# Fitting a minibinder to a bacterial YdhG-like protein

The binder covered a patch of β-strands and flanking loops on a bacterial YdhG-like domain-containing protein, a surface that mixed aromatic and aliphatic side chains with polar and charged groups. The starting design was a helical minibinder of 66 residues. All structures and outcomes described here were computed, not measured.

Target sequence: MADAKTKPTAASVDEYLASRATAQQLVDCHAIMAICARVTGHPPVMWGPSIVGFGSYSYRYDSGHSGTSCLTGLAVRGKELVVYLMVEDPAQMELLTRLGKHRRTAACLYLKRLADVDTAVLEQLIAASVADLQRRYPGATPA

Starting binder sequence: SKDDEDDRLFYKARRIAILIRSGKAKEKVSREELEQLAKQIEAFLAENGPDMEMLLILSEIDEFLD

Modelled complex:
């Protein structure tokens, strides 16, 4: 019950962004969303109340846990924007050195504003993450 | 073992999310406990890959700590 798999919803992406983003963040979110749509070939959809996702995949980890997630996405988190992507290999780490101002964790890239980063490098990071996921989880059908 | 550790992490994460949503987290959970849970969720994501439930719970913890 409480481990119900989060799935895309019919909630409005535009309403979410309007409710959370400053005017500058809204411009940045649309630019990032255009990148995500181009890279994935999917439109934006809401995942839960707070994540704008593009594409989806389902998996079962070696641990036995199964899950779903978007291929990539974004969120507004106060004064930061979050871009959901994985950075796993040395080529991706090299791209991060050229990205510009950011902080990151394994699955989250945090930016204050898009003007702080090279958008071509950001697109390459998103594309590399999506390609890795599509290679590992071929097919678009959720399990 | 590892499967049991992941199950315990999901249980703890869900419990914390409930406490945050109900407004009881300030009185029942320390900042240190929340920060440690966030690190554990990040380690899970690093090892396994994205998981939407964990990403959403992580975002709730981050907003609460802000």
């Amino acid at each position: 019950m409480a481990d119900a798999k989060t799935k895309p919803t019919a909630a409005s992406v535009d309403e979410y962004l309007a409710s959370r983003a400053t005017a500058q963040q809204l411009v940045d979110c649309h630019a990032i969303m255009a990148i995500c749509a181009r890279v994935t070939g999917h439109p934006p959809v809401m995942w839960g109340p707070s994540i704008v996702g593009f594409g989806s995949y389902s998996y079962r980890y070696d641990s036995g846990h199964s899950g779903t997630s978007c291929l990539t996405g974004l969120a507004v988190r106060g004064k930061e924007l979050v871009v959901y992507l994985m950075v796993e290999d040395p080529a991706q780490m090299e791209l991060l050195t050229r990205l510009g101002k950011h902080r990151r964790t394994a699955a989250c890239l945090y930016l204050k504003r898009l003007a702080d980063v090279d958008t071509a490098v950001l697109e390459q990071l998103i594309a590399a993450s999506v390609a890795d996921l599509q290679r590992r989880y071929p097919g678009a059908t959720p399990a | 073992s590892k499967d049991d550790e992941d199950d315990r992490l999901f249980y703890k994460a869900r419990r914390i999310a409930i406490l945050i949503r109900s407004g009881k987290a300030k009185e029942k959970v320390s900042r240190e406990e929340l920060e440690q849970l966030a690190k554990q969720i990040e380690a899970f994501l690093a090892e396994n890959g994205p998981d939407m439930e964990m990403l959403l719970i992580l975002s709730e913890i981050d907003e609460f700590l802000d």

## Trial 1: E63R

Glu63, in binder helix 4, formed a salt bridge with target Arg20. With E63R, predicted binding deteriorated sharply from that of the starting design, and the binder could not be placed reliably. The reversed charge probably set one arginine against another.

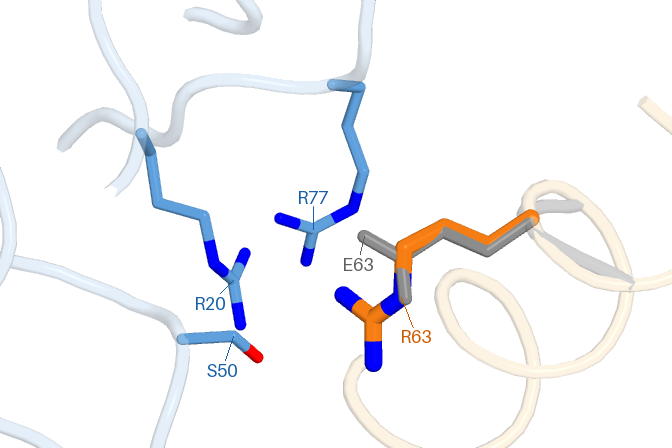
E63R laid onto the earlier design's pose, with the old side chain gray, the new one orange, and target Arg20, Ser50 and Arg77 blue. Throughout, dashed lines are the polar contacts of just the one model drawn; only those that persist from model to model count as bonds in the text.

## Trial 2: E42N

Glu42, in binder helix 3, lay against target Thr105 and hydrogen-bonded to it. E42N improved predicted binding and was kept. Asparagine preserved both interactions, while binder Asp62 gained a hydrogen bond to target Tyr110. A shorter, uncharged side chain seemed to suit this target loop.

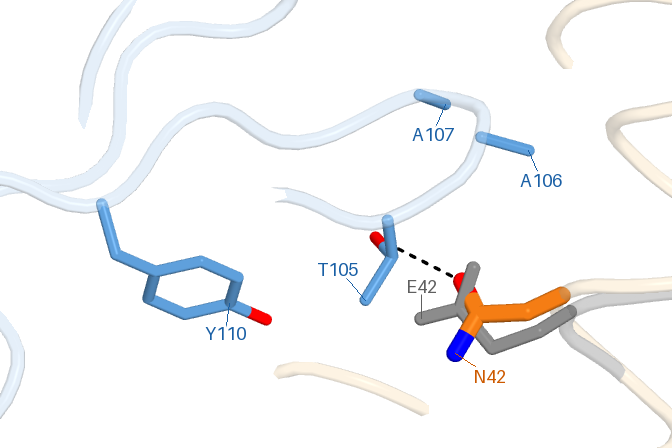
E42N beside target Thr105, Ala106, Ala107 and Tyr110.

## Trial 3: R21Y

Arg21, in binder helix 1, had no lasting contact with the target. R21Y was a predicted setback and was dropped. The tyrosine only grazed target Pro49, and the contacts did not explain the loss.

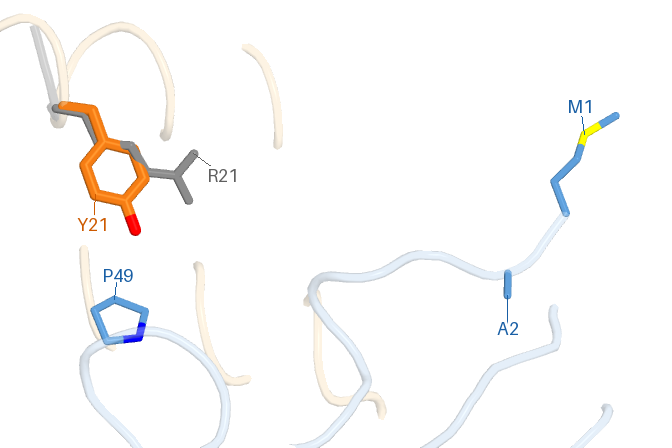
R21Y with target Met1, Ala2 and Pro49.

## Trial 4: P50L

Pro50, in the binder loop between helices 3 and 4, rested on target Met86 and Leu133, and its backbone hydrogen-bonded to target Tyr57 and Tyr61. P50L was computed to be an improvement and was carried forward.

Leucine gave up the Tyr61 bond but kept the other contacts and reached target Ala107. The backbone of binder Glu47 also gained a hydrogen bond to target Arg136. The longer side chain probably filled a hydrophobic hollow more completely.

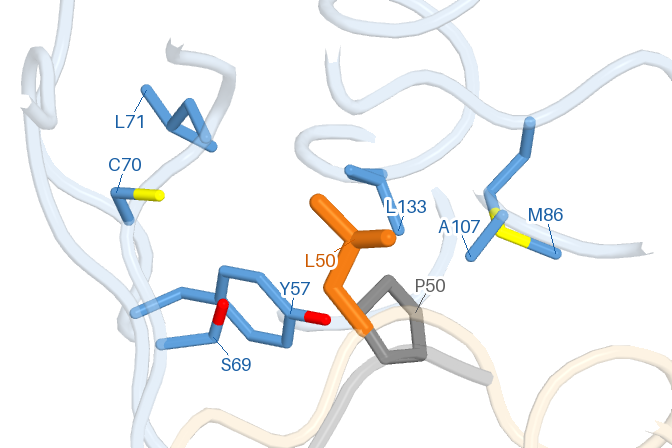
P50L among target Tyr57, Met86, Ala107 and Leu133.

## Trial 5: N48H

Asn48, at the end of binder helix 3, leaned on target Tyr61 and made a backbone hydrogen bond to target Tyr137. The estimated affinity of N48H was close to that of the best design so far, so asparagine stayed. Histidine retained these contacts and added a backbone bond to target Arg136. Bonding through the backbone may have made the choice of side chain less important.

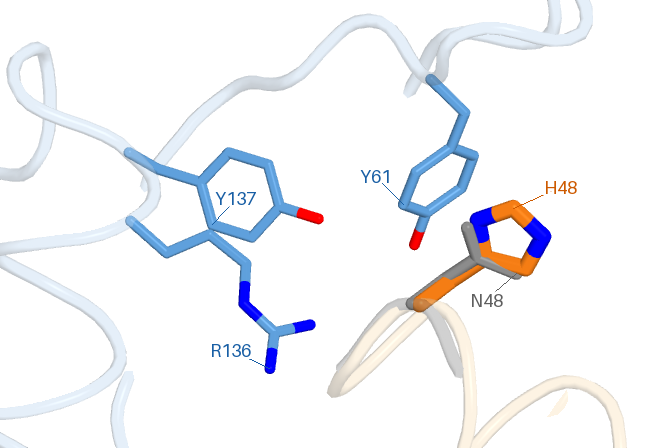
N48H beside target Tyr61, Arg136 and Tyr137.

## Trial 6: M52A+D62E

In binder helix 4, Met52 touched target Thr6, Trp47, Ile51, Ser69 and Cys70 and shared a backbone-to-backbone hydrogen bond with target Thr68. Further along the helix, Asp62 formed a salt bridge with target Arg77 and a hydrogen bond with target Tyr110. M52A+D62E brought a gain in predicted affinity, and both substitutions were kept.

Alanine relinquished only target Ile51 and Cys70, and glutamate retained the aspartate's partners. Binder Leu50 now reached target Tyr84, although binder Ser59 and Glu63 lost their respective links to target Arg77 and Arg20. Less bulk may have let the helix settle, but neither substitution could be credited alone.

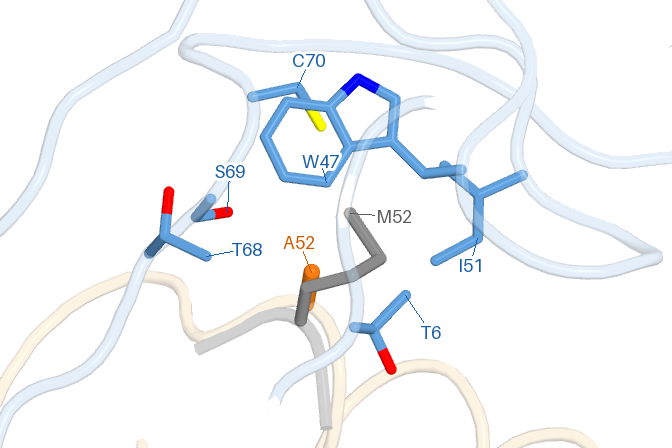
M52A among target Thr6, Trp47, Ile51, Thr68, Ser69 and Cys70.

## Trial 7: D3S+L55P

Asp3, in binder helix 1, touched target Ser63 and hydrogen-bonded to its backbone, while Leu55, in helix 4, lay against target Ile51 and Tyr84. With D3S+L55P, modelled binding fell far below that of the best design so far, and no dependable arrangement emerged. Proline, which lacks the amide hydrogen needed within a helix, was the likelier cause, though it was not tested separately.

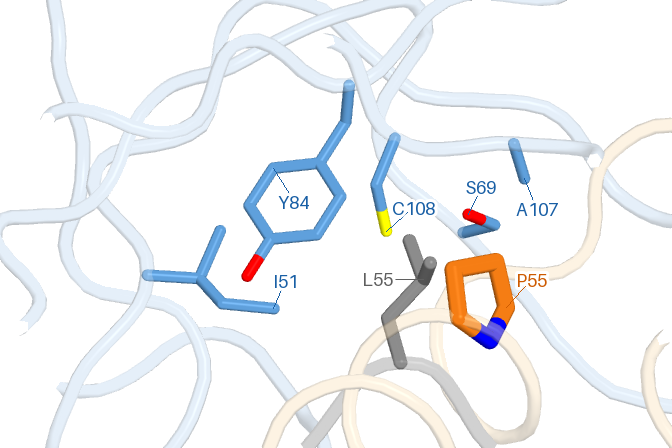
L55P near target Ile51, Ser69 and Tyr84.

## Trial 8: L50N

The binder's loop residue Leu50 now nestled among target Tyr57, Tyr84, Met86, Ala107 and Leu133. L50N greatly weakened predicted binding and left the binder's placement uncertain. An amide of similar size probably could not repay the cost of shedding water in this hydrophobic pocket.

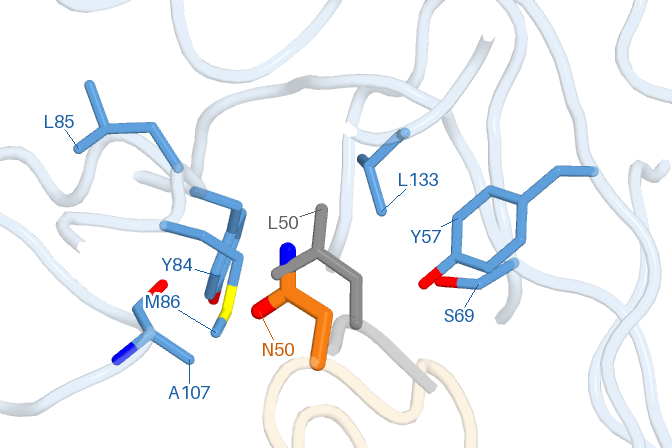
L50N with target Tyr57, Tyr84, Met86, Ala107 and Leu133.

## Trial 9: N42H

Binder Asn42 hydrogen-bonded to target Thr105 and touched target Ala106. N42H amounted to a large predicted setback. Histidine kept the hydrogen bond but rested on Thr105 instead of Ala106, suggesting that its ring fitted the target loop less well.

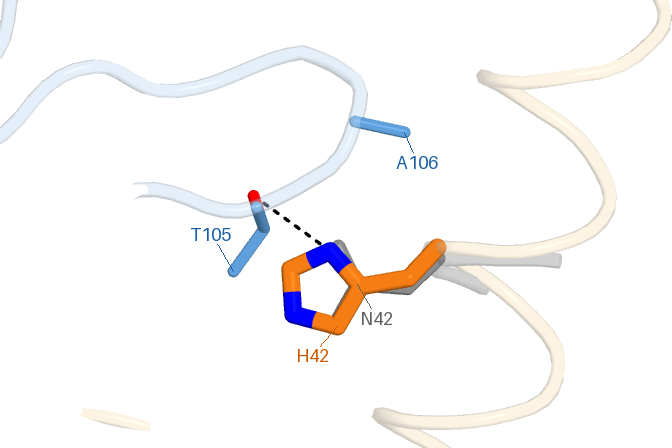
N42H beside target Thr105 and Ala106.

## Trial 10: A52L

Binder Ala52 sat against target Thr6, Trp47 and Ser69, its backbone bonded to that of target Thr68. A52L was computed to be a severe impairment. Leucine reached target Ile51, and binder Asp51 gained a hydrogen bond to target Tyr61, but the Thr68 bond disappeared. Since methionine had allowed that bond, leucine's branched shape may have mattered more than size alone.

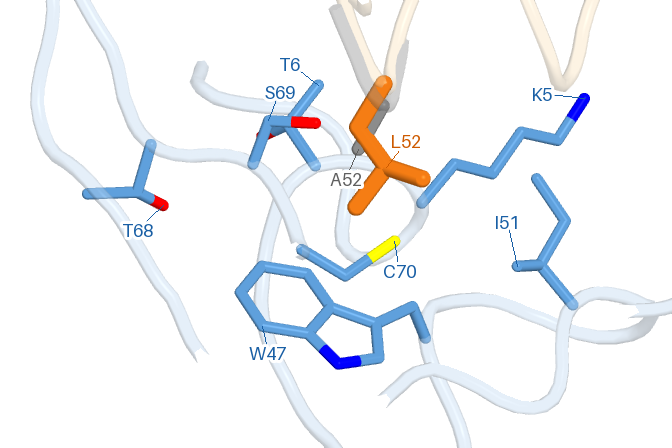
A52L among target Thr6, Trp47, Ile51, Thr68 and Ser69.

## Trial 11: L56A+E62K

In binder helix 4, Leu56 covered target Thr6, Pro49 and Ile51, while Glu62 paired with target Arg77 and Tyr110. The affinity of L56A+E62K was estimated to be far lower than that of the best design so far, and the complex could not be modelled with confidence. Lost hydrophobic packing, repulsion between lysine and target Arg77, or both could have been responsible.

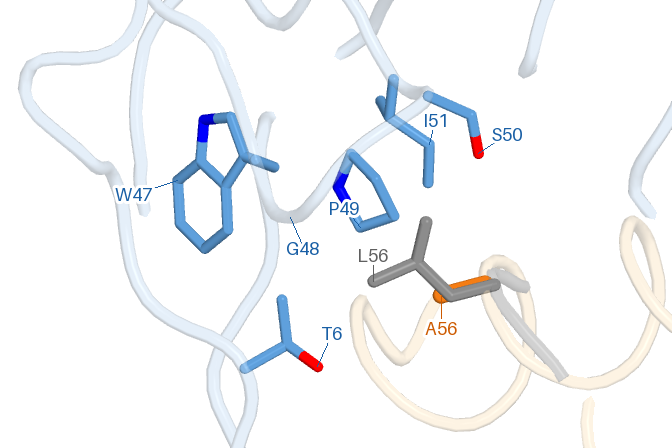
L56A laid onto the earlier design's pose, near target Thr6, Trp47, Pro49 and Ile51.

## Trial 12: L50F+E53R

Binder Leu50 occupied the hydrophobic pocket, whereas Glu53, in helix 4, only brushed target Lys5 and Thr6. L50F+E53R produced a large loss in predicted affinity.

Phenylalanine kept the pocket contacts and added target Leu85, and arginine hydrogen-bonded to target His65. Binder Ser59 gained hydrogen bonds too, but binder Glu47, Asn48 and Ala52 lost their backbone bonds to the target. The larger ring may have displaced this segment, although the arginine could also have contributed.

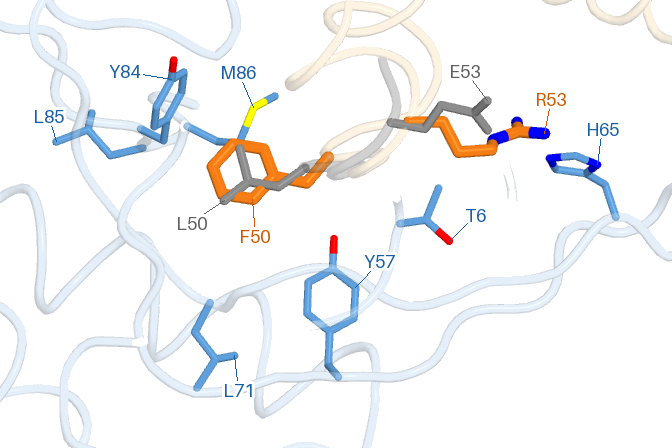
L50F+E53R with target Tyr57, His65, Tyr84, Leu85 and Met86.

## Trial 13: N42D

Aspartate replaced binder Asn42, the partner of target Thr105 and Ala106. Predicted binding declined relative to the best design so far. The new residue kept the contacts and even added a hydrogen bond to the Ala106 backbone. With shape almost unchanged, the cost of partly burying a charge was a plausible explanation.

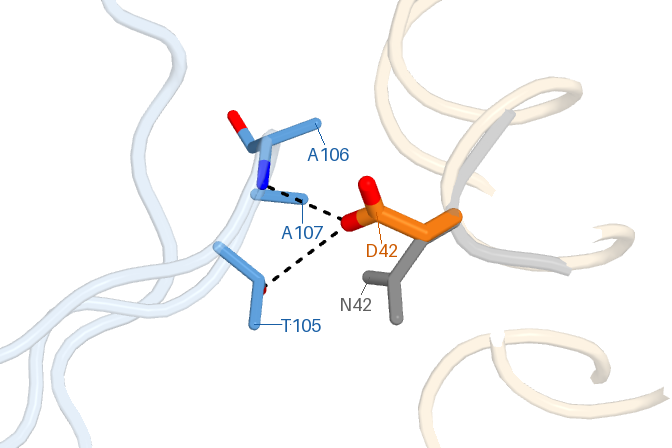
N42D beside target Thr105, Ala106 and Ala107.

## Trial 14: R14K+L50K

Arg14, in binder helix 1, scarcely reached target His65, while binder Leu50 filled the pocket around target Met86. R14K+L50K was predicted to weaken binding severely.

Lys14 merely skimmed target Met1. Lys50 hydrogen-bonded to the backbones of target Cys70, Leu71 and Tyr84 but lost packing against target Tyr84, Ala107 and Leu133, and binder Glu47 and Asn48 lost their backbone bonds. A charge in the pocket was the likelier cause, though it was not isolated.

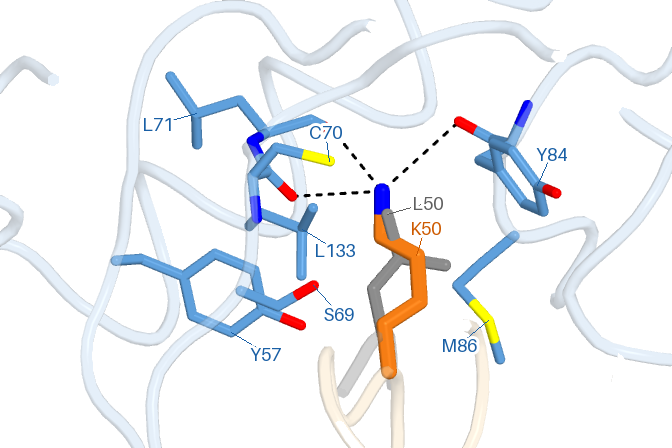
L50K among target Tyr57, Cys70, Leu71, Tyr84 and Met86.

## Trial 15: F44T

Phe44, in binder helix 3, lay against target Tyr61. F44T was a major setback in the predictions. Threonine found no stable partner, and binder Leu50 lost touch with target Ala107. New contacts elsewhere, including binder Ala46 against target Ala106, apparently could not replace the aromatic pairing.

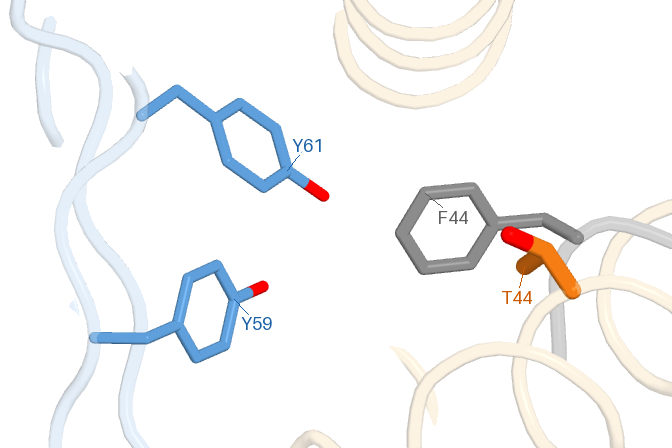
F44T with target Tyr59 and Tyr61.

## Trial 16: N42R

Arginine took the place of binder Asn42, beside target Thr105 and Ala106. The modelled result was an impairment. Arginine touched Thr105 without hydrogen-bonding to it, although binder Glu63 regained its salt bridge with target Arg20. The long, charged side chain probably matched this loop less well than a compact amide.

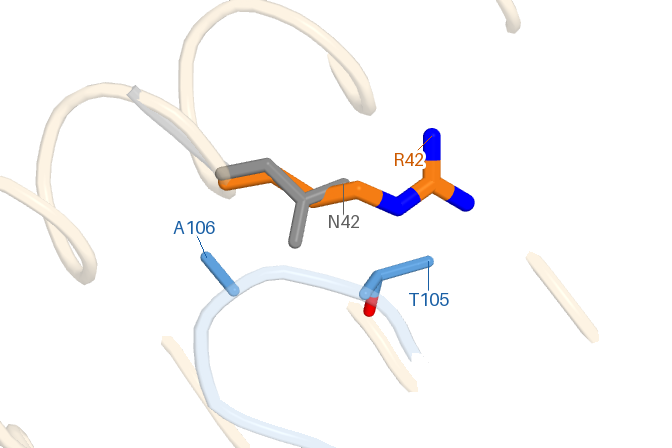
N42R beside target Thr105 and Ala106.

## The resulting design

The best design overall carried E42N+P50L+M52A+D62E. It was predicted to bind far better than the starting design, and its interface was modelled with confidence.

Final binder sequence: SKDDEDDRLFYKARRIAILIRSGKAKEKVSREELEQLAKQINAFLAENGLDAEMLLILSEIEEFLD

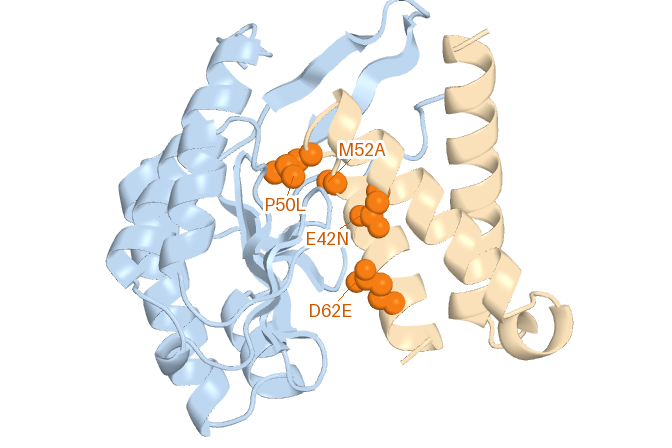
The whole final complex, with the target pale blue, the binder pale orange, and the side chains changed by E42N+P50L+M52A+D62E as orange spheres.

## What this target wants from a binder

The predictions favored an interface carried by binder helices 3 and 4 and their connecting loop. At binder position 50, leucine best suited the pocket of target Tyr57, Tyr84, Met86, Ala107 and Leu133. Position 42 preferred a small, neutral hydrogen-bonding residue facing target Thr105, with asparagine surpassing glutamate, aspartate, histidine and arginine. Position 44 favored an aromatic ring against target Tyr61.

Along helix 4, where the evidence came mostly from paired substitutions, the favored design had a small Ala52 bonded to the backbone of target Thr68, hydrophobic Leu55 and Leu56 over target Ile51, and an acidic Glu62 facing target Arg77 and Tyr110.

The predictions argued against a polar residue at binder position 50, leucine at 52 and arginine at 63. With less certainty, they also disfavored phenylalanine at 50, proline at 55, alanine at 56 and lysine at 62. Added contacts did not ensure better predicted binding, particularly when backbone hydrogen bonds around the binder's loop were lost in exchange.